# Nanobody variants against a trypanosomatid ribosomal protein

Target, the putative 60S ribosomal protein L27 of Trypanosomatidae: MKFLKPGKVVIMTSGRYAGKKAVIVQNTDTRNKERPYGHSLLAGIKKYPRKVVRGMSKRSITRRSQVGVFLRVVNHKHFLPTRYNMDLSRELRGRINVSDASKKAKSKQLVKRLFQARYNAGNNRWFFQRLRF

Starting nanobody (VHH): AVQLQASGGGFVQPGGSLRLSCAASGFTAPFFYDGWFRQAPGKEREFVSSIMYPIGKINYADSVKGRFTISRDNSKNTVYLQMNSLRAEDTATYYCAKKEFGVPRGDTQYWGQGTQVTVSS

Backbone model:
Amino acid sequence: MKFLKPGKVVIMTSGRYAGKKAVIVQNTDTRNKERPYGHSLLAGIKKYPRKVVRGMSKRSITRRSQVGVFLRVVNHKHFLPTRYNMDLSRELRGRINVSDASKKAKSKQLVKRLFQARYNAGNNRWFFQRLRF
Amino acid sequence: AVQLQASGGGFVQPGGSLRLSCAASGFTAPFFYDGWFRQAPGKEREFVSSIMYPIGKINYADSVKGRFTISRDNSKNTVYLQMNSLRAEDTATYYCAKKEFGVPRGDTQYWGQGTQVTVSS
Repeated sequence: MKFLKPGKVVIMTSGRYAGKKAVIVQNTDTRNKERPYGHSLLAGIKKYPRKVVRGMSKRSITRRSQVGVFLRVVNHKHFLPTRYNMDLSRELRGRINVSDASKKAKSKQLVKRLFQARYNAGNNRWFFQRLRF
Repeated sequence: AVQLQASGGGFVQPGGSLRLSCAASGFTAPFFYDGWFRQAPGKEREFVSSIMYPIGKINYADSVKGRFTISRDNSKNTVYLQMNSLRAEDTATYYCAKKEFGVPRGDTQYWGQGTQVTVSS
């Protein structure tokens, strides 16, 4: 599906992160022996930053502004695309590897830094707001 | 035009039950919340319950957990609120709403006209 390309913001539909926003880092429409289904590598929000107000200590602001992230390969049927985009291709070019736990952990740290920078700069505000009525 | 029609309100004794319905027409979003809100005289409108389409994630206000159940019939584009063990403090006008999300210009909300629920001896 042409909607499923790097930079597309998606919403998780099942699992631990159901209802959480993510962005496609890599997309694979074809099946392989390891993954006999369409799948994408998603960088998503595990924990949304909390509201901060004037008068909070610097320590409280820092703690509440933290963005928790996840990095997972997900079957296409477990997320749905939105009309939003968040292009991280320049920052992530060739630097994301989930082949083993050590490389995945380093890649997750990179995702954490990038999400945190975007949030701190006030960019992509809708992405960092939890879905609620 | 999007129209939401809430129904099912009425008078009921404490401990009784009612089932509210909200039928929608003209609404065709791929991602949205259905929600129920209520407003008692002299008070601000408050959240009661929501269900996220298509995920099915449900939220309840603490004051109604265990007593109210939200559900949705996708084929009829209708959301329901089953209200059990009703109390006097549940007396209010109940409003259904839809909130479309995942669109670039922000989320859009639509509201029904409300249906009265009165819980009294």

The site includes the target's C-terminal tail (L131, R132, F133), the helix residue W126, a patch around I11, T13 and A18, and the stretch from L80 to Y84. Numbering is sequential along each chain and follows no antibody scheme.

All structures and binding outcomes here are computed, not measured. Each variant is compared with the working design, the best one so far, beginning with the starting nanobody.

## Around target F133 and L80

Problem: How does G35Y+A97Q change affinity for the target?

Solution: It is predicted to lower it. Binder G35 in CDR1 grazes target F133, and A97 in CDR3 rests against the same residue. The variant has no reliable pose. Larger side chains may crowd F133, but neither mutation can be blamed separately, and both are dropped.

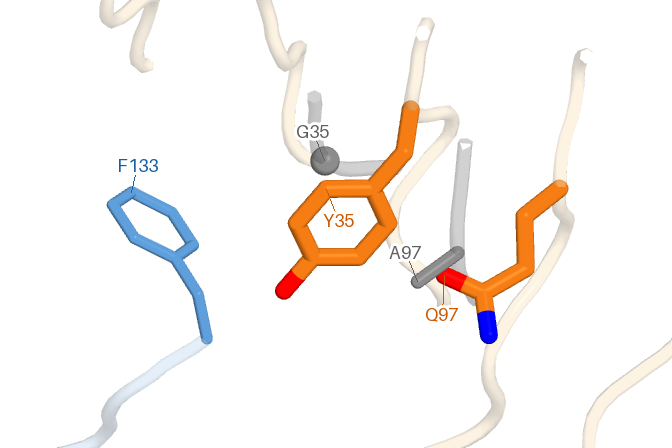
G35Y+A97Q beside target F133, with old side chains gray, new ones orange and target residues blue. These views use one predicted model apiece and draw its polar contacts as dashes; the text follows the consensus of the predictions, so the two can differ.

Problem: What's the binding verdict on K98W?

Solution: Unfavorable: weaker binding is predicted. Binder K98 in CDR3 only brushes target F133, and the tryptophan variant cannot be placed with confidence. So marginal a contact does little to explain the loss. K98 stays.

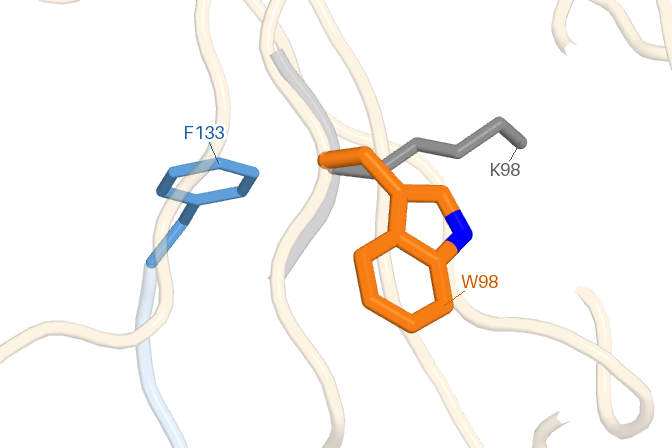
K98W near target F133, with the variant overlaid on the earlier design's pose.

Problem: Is the P54S variant worth pursuing for binding?

Solution: No, it is expected to bind worse. Binder P54 in CDR2 lies against target L80, whereas serine leaves the pose uncertain. Proline offers a nonpolar ring and restrains the backbone, and either property could matter. P54 is retained.

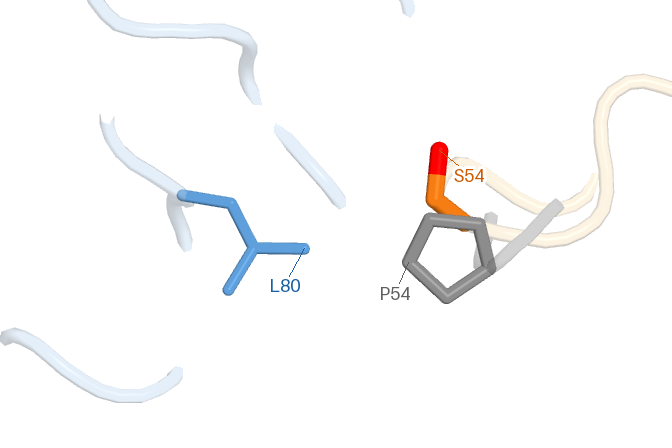
P54S near target L80, with the variant overlaid on the earlier design's pose.

Problem: Is the S50N variant predicted to be the better binder here?

Solution: No, it is predicted to be worse. Binder S50 in CDR2 sits against target F133, and no dependable pose emerges with asparagine. Its larger polar amide may fit poorly beside the phenyl ring. The working design keeps S50.

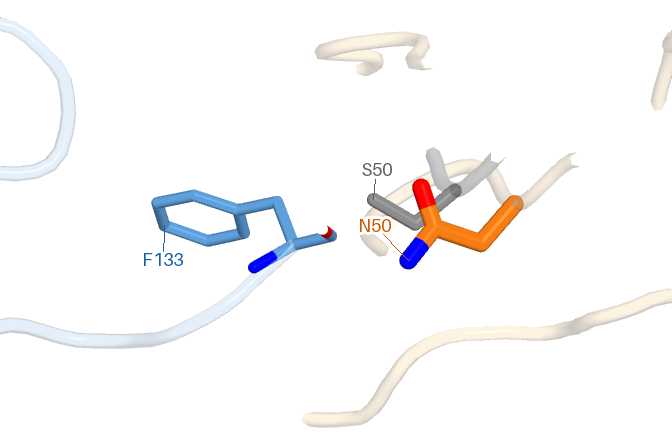
S50N beside target F133.

## CDR3 along the tail, R83 and W126

Problem: Would the nanobody bind better or worse after F101I?

Solution: Far better, by prediction. Binder F101 contacts target I11 and L131. Isoleucine keeps only the L131 contact, while binder P104 gains one with target Y84. A smaller, branched hydrophobic side chain may let CDR3 settle more comfortably. F101I enters the working design.

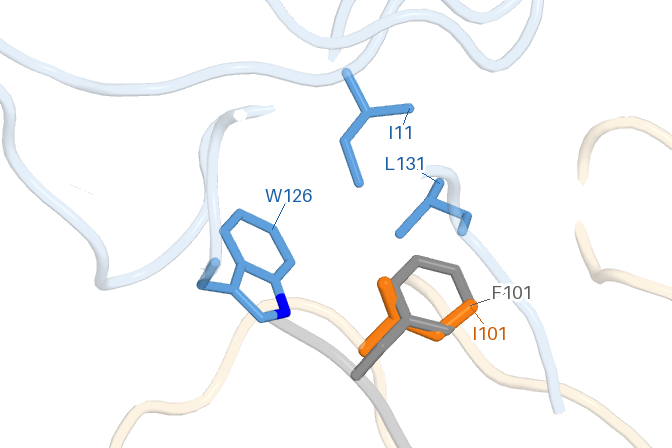
F101I among target I11, W126 and L131.

Problem: How does G102M+D107N change affinity for the target?

Solution: It is predicted to lower it sharply. Binder G102 forms a backbone-to-backbone hydrogen bond with target R83, which gives way to methionine packing against target T82. Binder D107, though hydrogen-bonded to target W126 in the starting design, has no stable contact at this stage, nor does N107. The lost backbone bond is a plausible cause, but the mutations are not tested apart. Neither is kept.

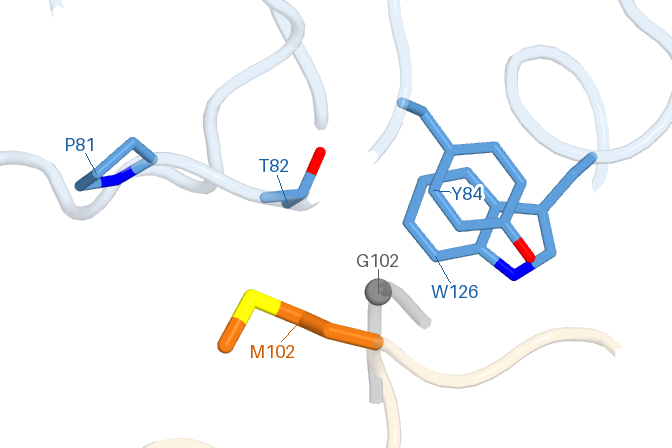
G102M with target P81, T82, Y84 and W126.

Problem: What's the binding verdict on Q109V?

Solution: Indifferent: no real change is predicted. Binder Q109 skims target F133, and valine makes fuller contact with it. Elsewhere, binder I55 loses touch with target A18, so gain and loss may cancel. The working design is unchanged.

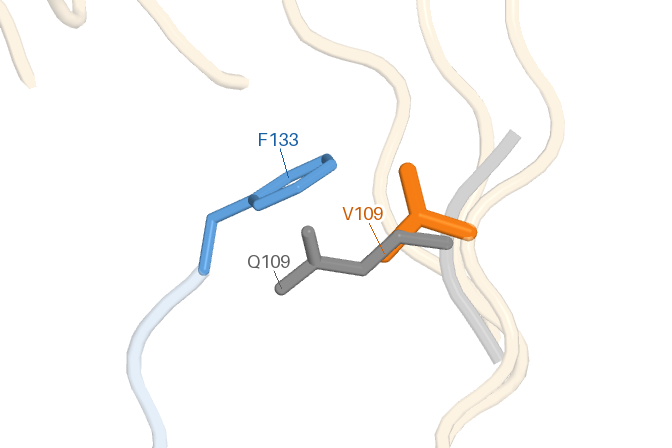
Q109V beside target F133.

Problem: Is the V103G+Q109V variant worth pursuing for binding?

Solution: Yes, it is expected to bind better. Binder V103 grazes target R83 and Y84, glycine grazes only R83, and V109 again meets target F133. Binder P104 trades its contact with target Y84 for a backbone hydrogen bond to R83, and binder D107 now nestles against target W126.

Since Q109V alone is predicted to be neutral, V103G appears to make the difference, by itself or together with V109. Glycine's flexibility may let the loop reposition its neighbors. Both mutations join the working design.

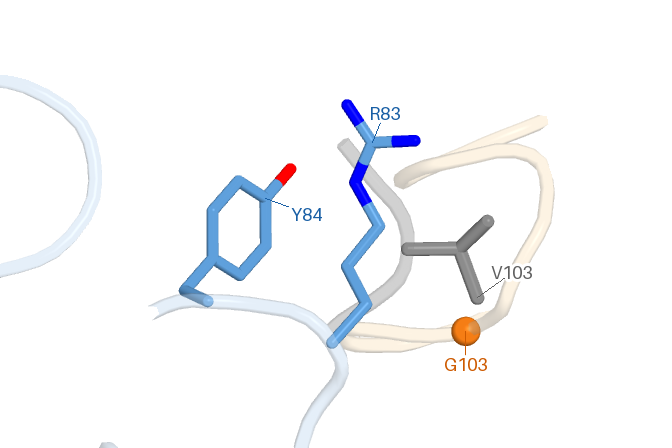
V103G beside target R83 and Y84.

Problem: Would the nanobody bind better or worse after D107W?

Solution: Much worse, according to the prediction. Binder D107 both touches target W126 and hydrogen-bonds to it, as suits a carboxylate near an indole NH. The variant yields no trustworthy pose. Tryptophan lacks that acceptor and may also be too bulky. D107 stays.

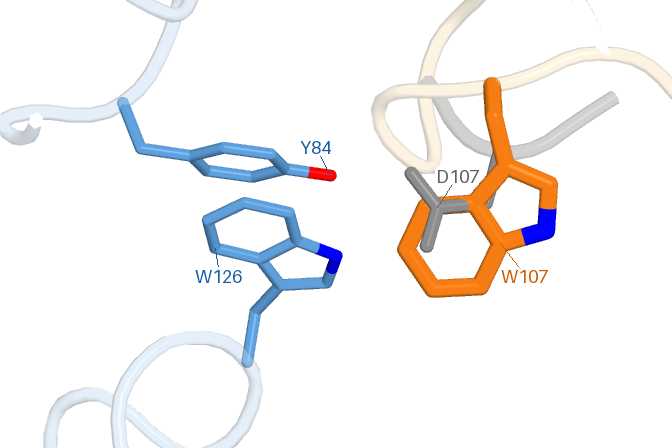
D107W near target Y84 and W126, with the variant overlaid on the earlier design's pose.

## CDR2 at the T13 patch, with positions facing the tail

Problem: Is the I55M variant predicted to be the better binder here?

Solution: No, it is predicted to be worse. Binder I55 in CDR2 spans target T13 and A18, while methionine contacts only T13. Both are hydrophobic, which suggests that isoleucine's compact, branched shape fits this patch better. I55 is retained.

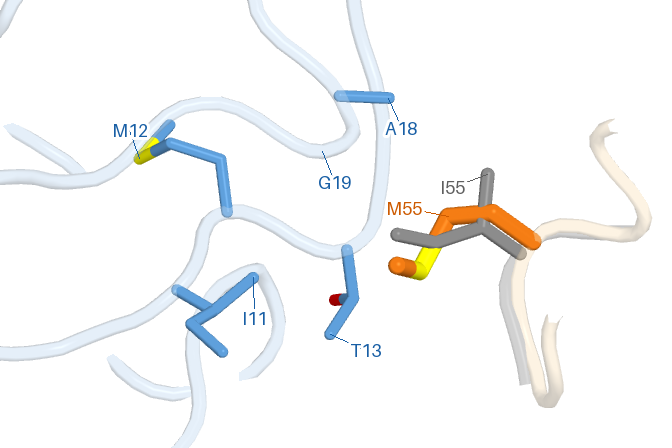
I55M with target I11, M12, T13, A18 and G19.

Problem: How does S50F+I55Y change affinity for the target?

Solution: A large drop is predicted. In the working design, S50 adjoins target F133, and I55 covers target T13 and A18. With aromatic rings at both positions, the binder cannot be placed reliably. Crowding at either spot could be responsible, and the pair is dropped.

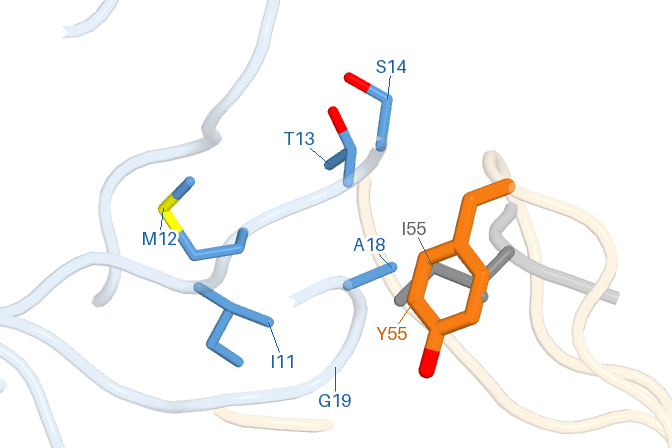
I55Y with target I11, M12, T13, S14, A18 and G19.

Problem: What's the binding verdict on Y33W+I55V?

Solution: Unfavorable: much weaker binding is predicted. Binder Y33 in CDR1 lies along target L131, R132 and F133 and hydrogen-bonds to the backbone of L131 and R132. In the variant the pose shifts, and neither W33 nor V55 holds a lasting contact. Binder P104 also loses its bond to target R83, and D107 its packing against target W126. Tryptophan may be too large or valine too short, but their effects cannot be separated. Neither is kept.

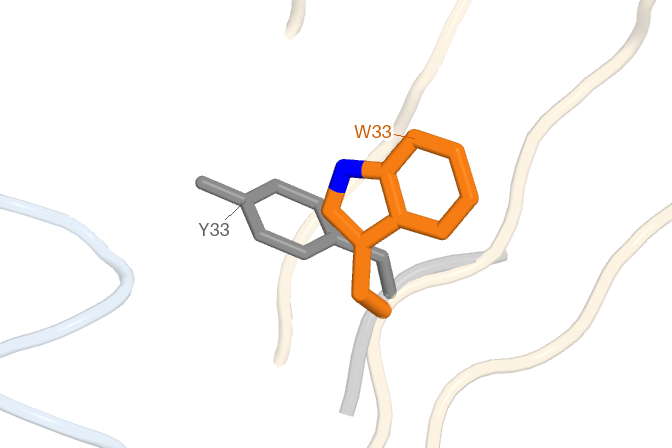
Y33W with the old binder overlaid on the new pose, where no target residue is close enough to be drawn.

## Contacts at target W126, T13 and the tail

Problem: Is the D107Y variant worth pursuing for binding?

Solution: No, it is expected to bind far worse. Aspartate's hydrogen bond and close fit with target W126 give way to an uncertain pose. Tyrosine can form hydrogen bonds, but only at the far end of a large ring. Together with D107W, this suggests that bulky aromatics suit the position poorly. D107 remains.

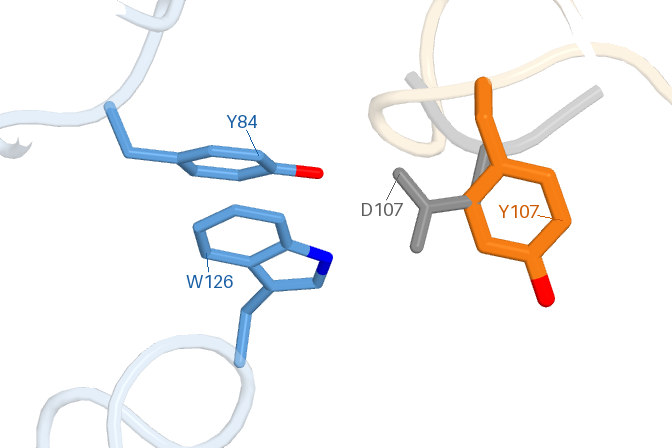
D107Y near target Y84 and W126, with the variant overlaid on the earlier design's pose.

Problem: Is the I55T variant predicted to be the better binder here?

Solution: No, it is predicted to be far worse. Binder I55 rests on target T13 and A18, while the threonine variant has no dependable pose. Threonine is also branched, but is shorter and more polar, so branching alone seems insufficient without nonpolar bulk. I55 stays.

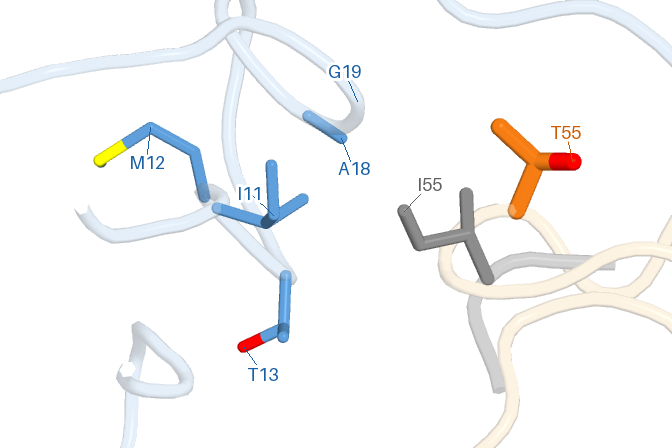
I55T with target I11, M12, T13, A18 and G19.

Problem: Would the nanobody bind better or worse after Y33M?

Solution: Better, by prediction. Methionine gives up tyrosine's hydrogen bonds to the backbone of target L131 and R132, but still lies along L131, R132 and F133. A flexible nonpolar chain may follow the tail more closely, and the bonds may have barely repaid the cost of taking a hydroxyl out of water. Y33M enters the working design.

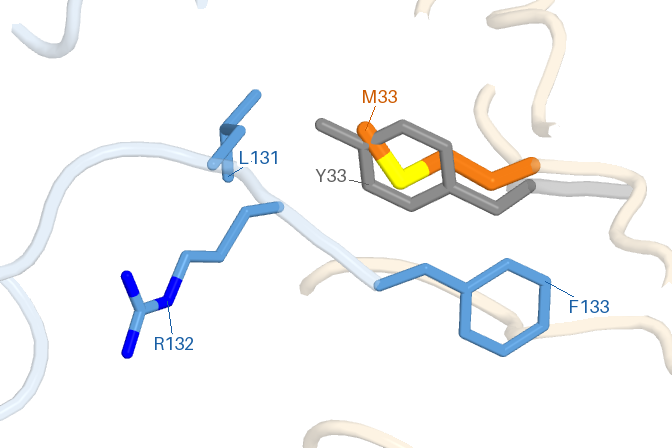
Y33M beside target L131, R132 and F133.

## What this target wants from a binder

The best design overall carries Y33M+F101I+V103G+Q109V. It is predicted to bind far better than the starting nanobody, and its interface is modelled with confidence.

Final nanobody: AVQLQASGGGFVQPGGSLRLSCAASGFTAPFFMDGWFRQAPGKEREFVSSIMYPIGKINYADSVKGRFTISRDNSKNTVYLQMNSLRAEDTATYYCAKKEIGGPRGDTVYWGQGTQVTVSS

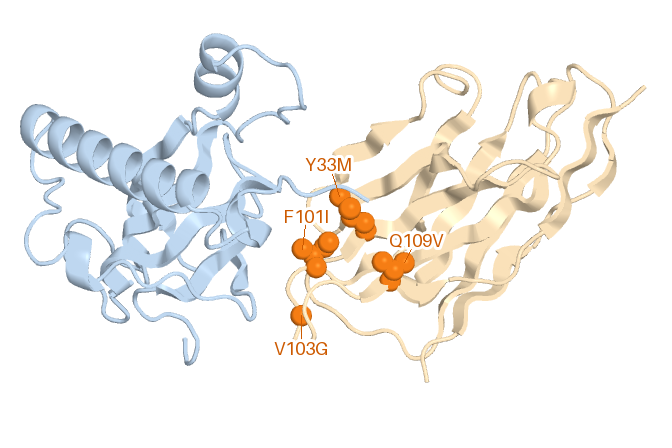
The whole final complex, with the target pale blue, the binder pale orange and side chains that differ from the start as orange spheres.

The predictions favor a close, largely nonpolar fit around the target's tail. Binder M33, F37, S50, A97 and K99 surround target F133, and K99 also hydrogen-bonds to the backbone of target R132. Binder F31, M33, M52 and I101 cover target L131. Methionine at 33 and isoleucine at 101 are preferred to the starting aromatics, and serine at 50 to asparagine.

In CDR3, the predictions favor G102 and P104, whose backbones bond to target R83, with glycine between them (tested only alongside V109). The short, polar D107 suits target W126. In CDR2, they favor proline at 54 and a branched, nonpolar isoleucine at 55 against the target's T13 patch.

They argue against bulky aromatics at binder position 107, tryptophan at 98, and methionine or threonine at 55. Enlarging G35, A97 or G102 also looks risky, though that evidence comes only from paired mutations.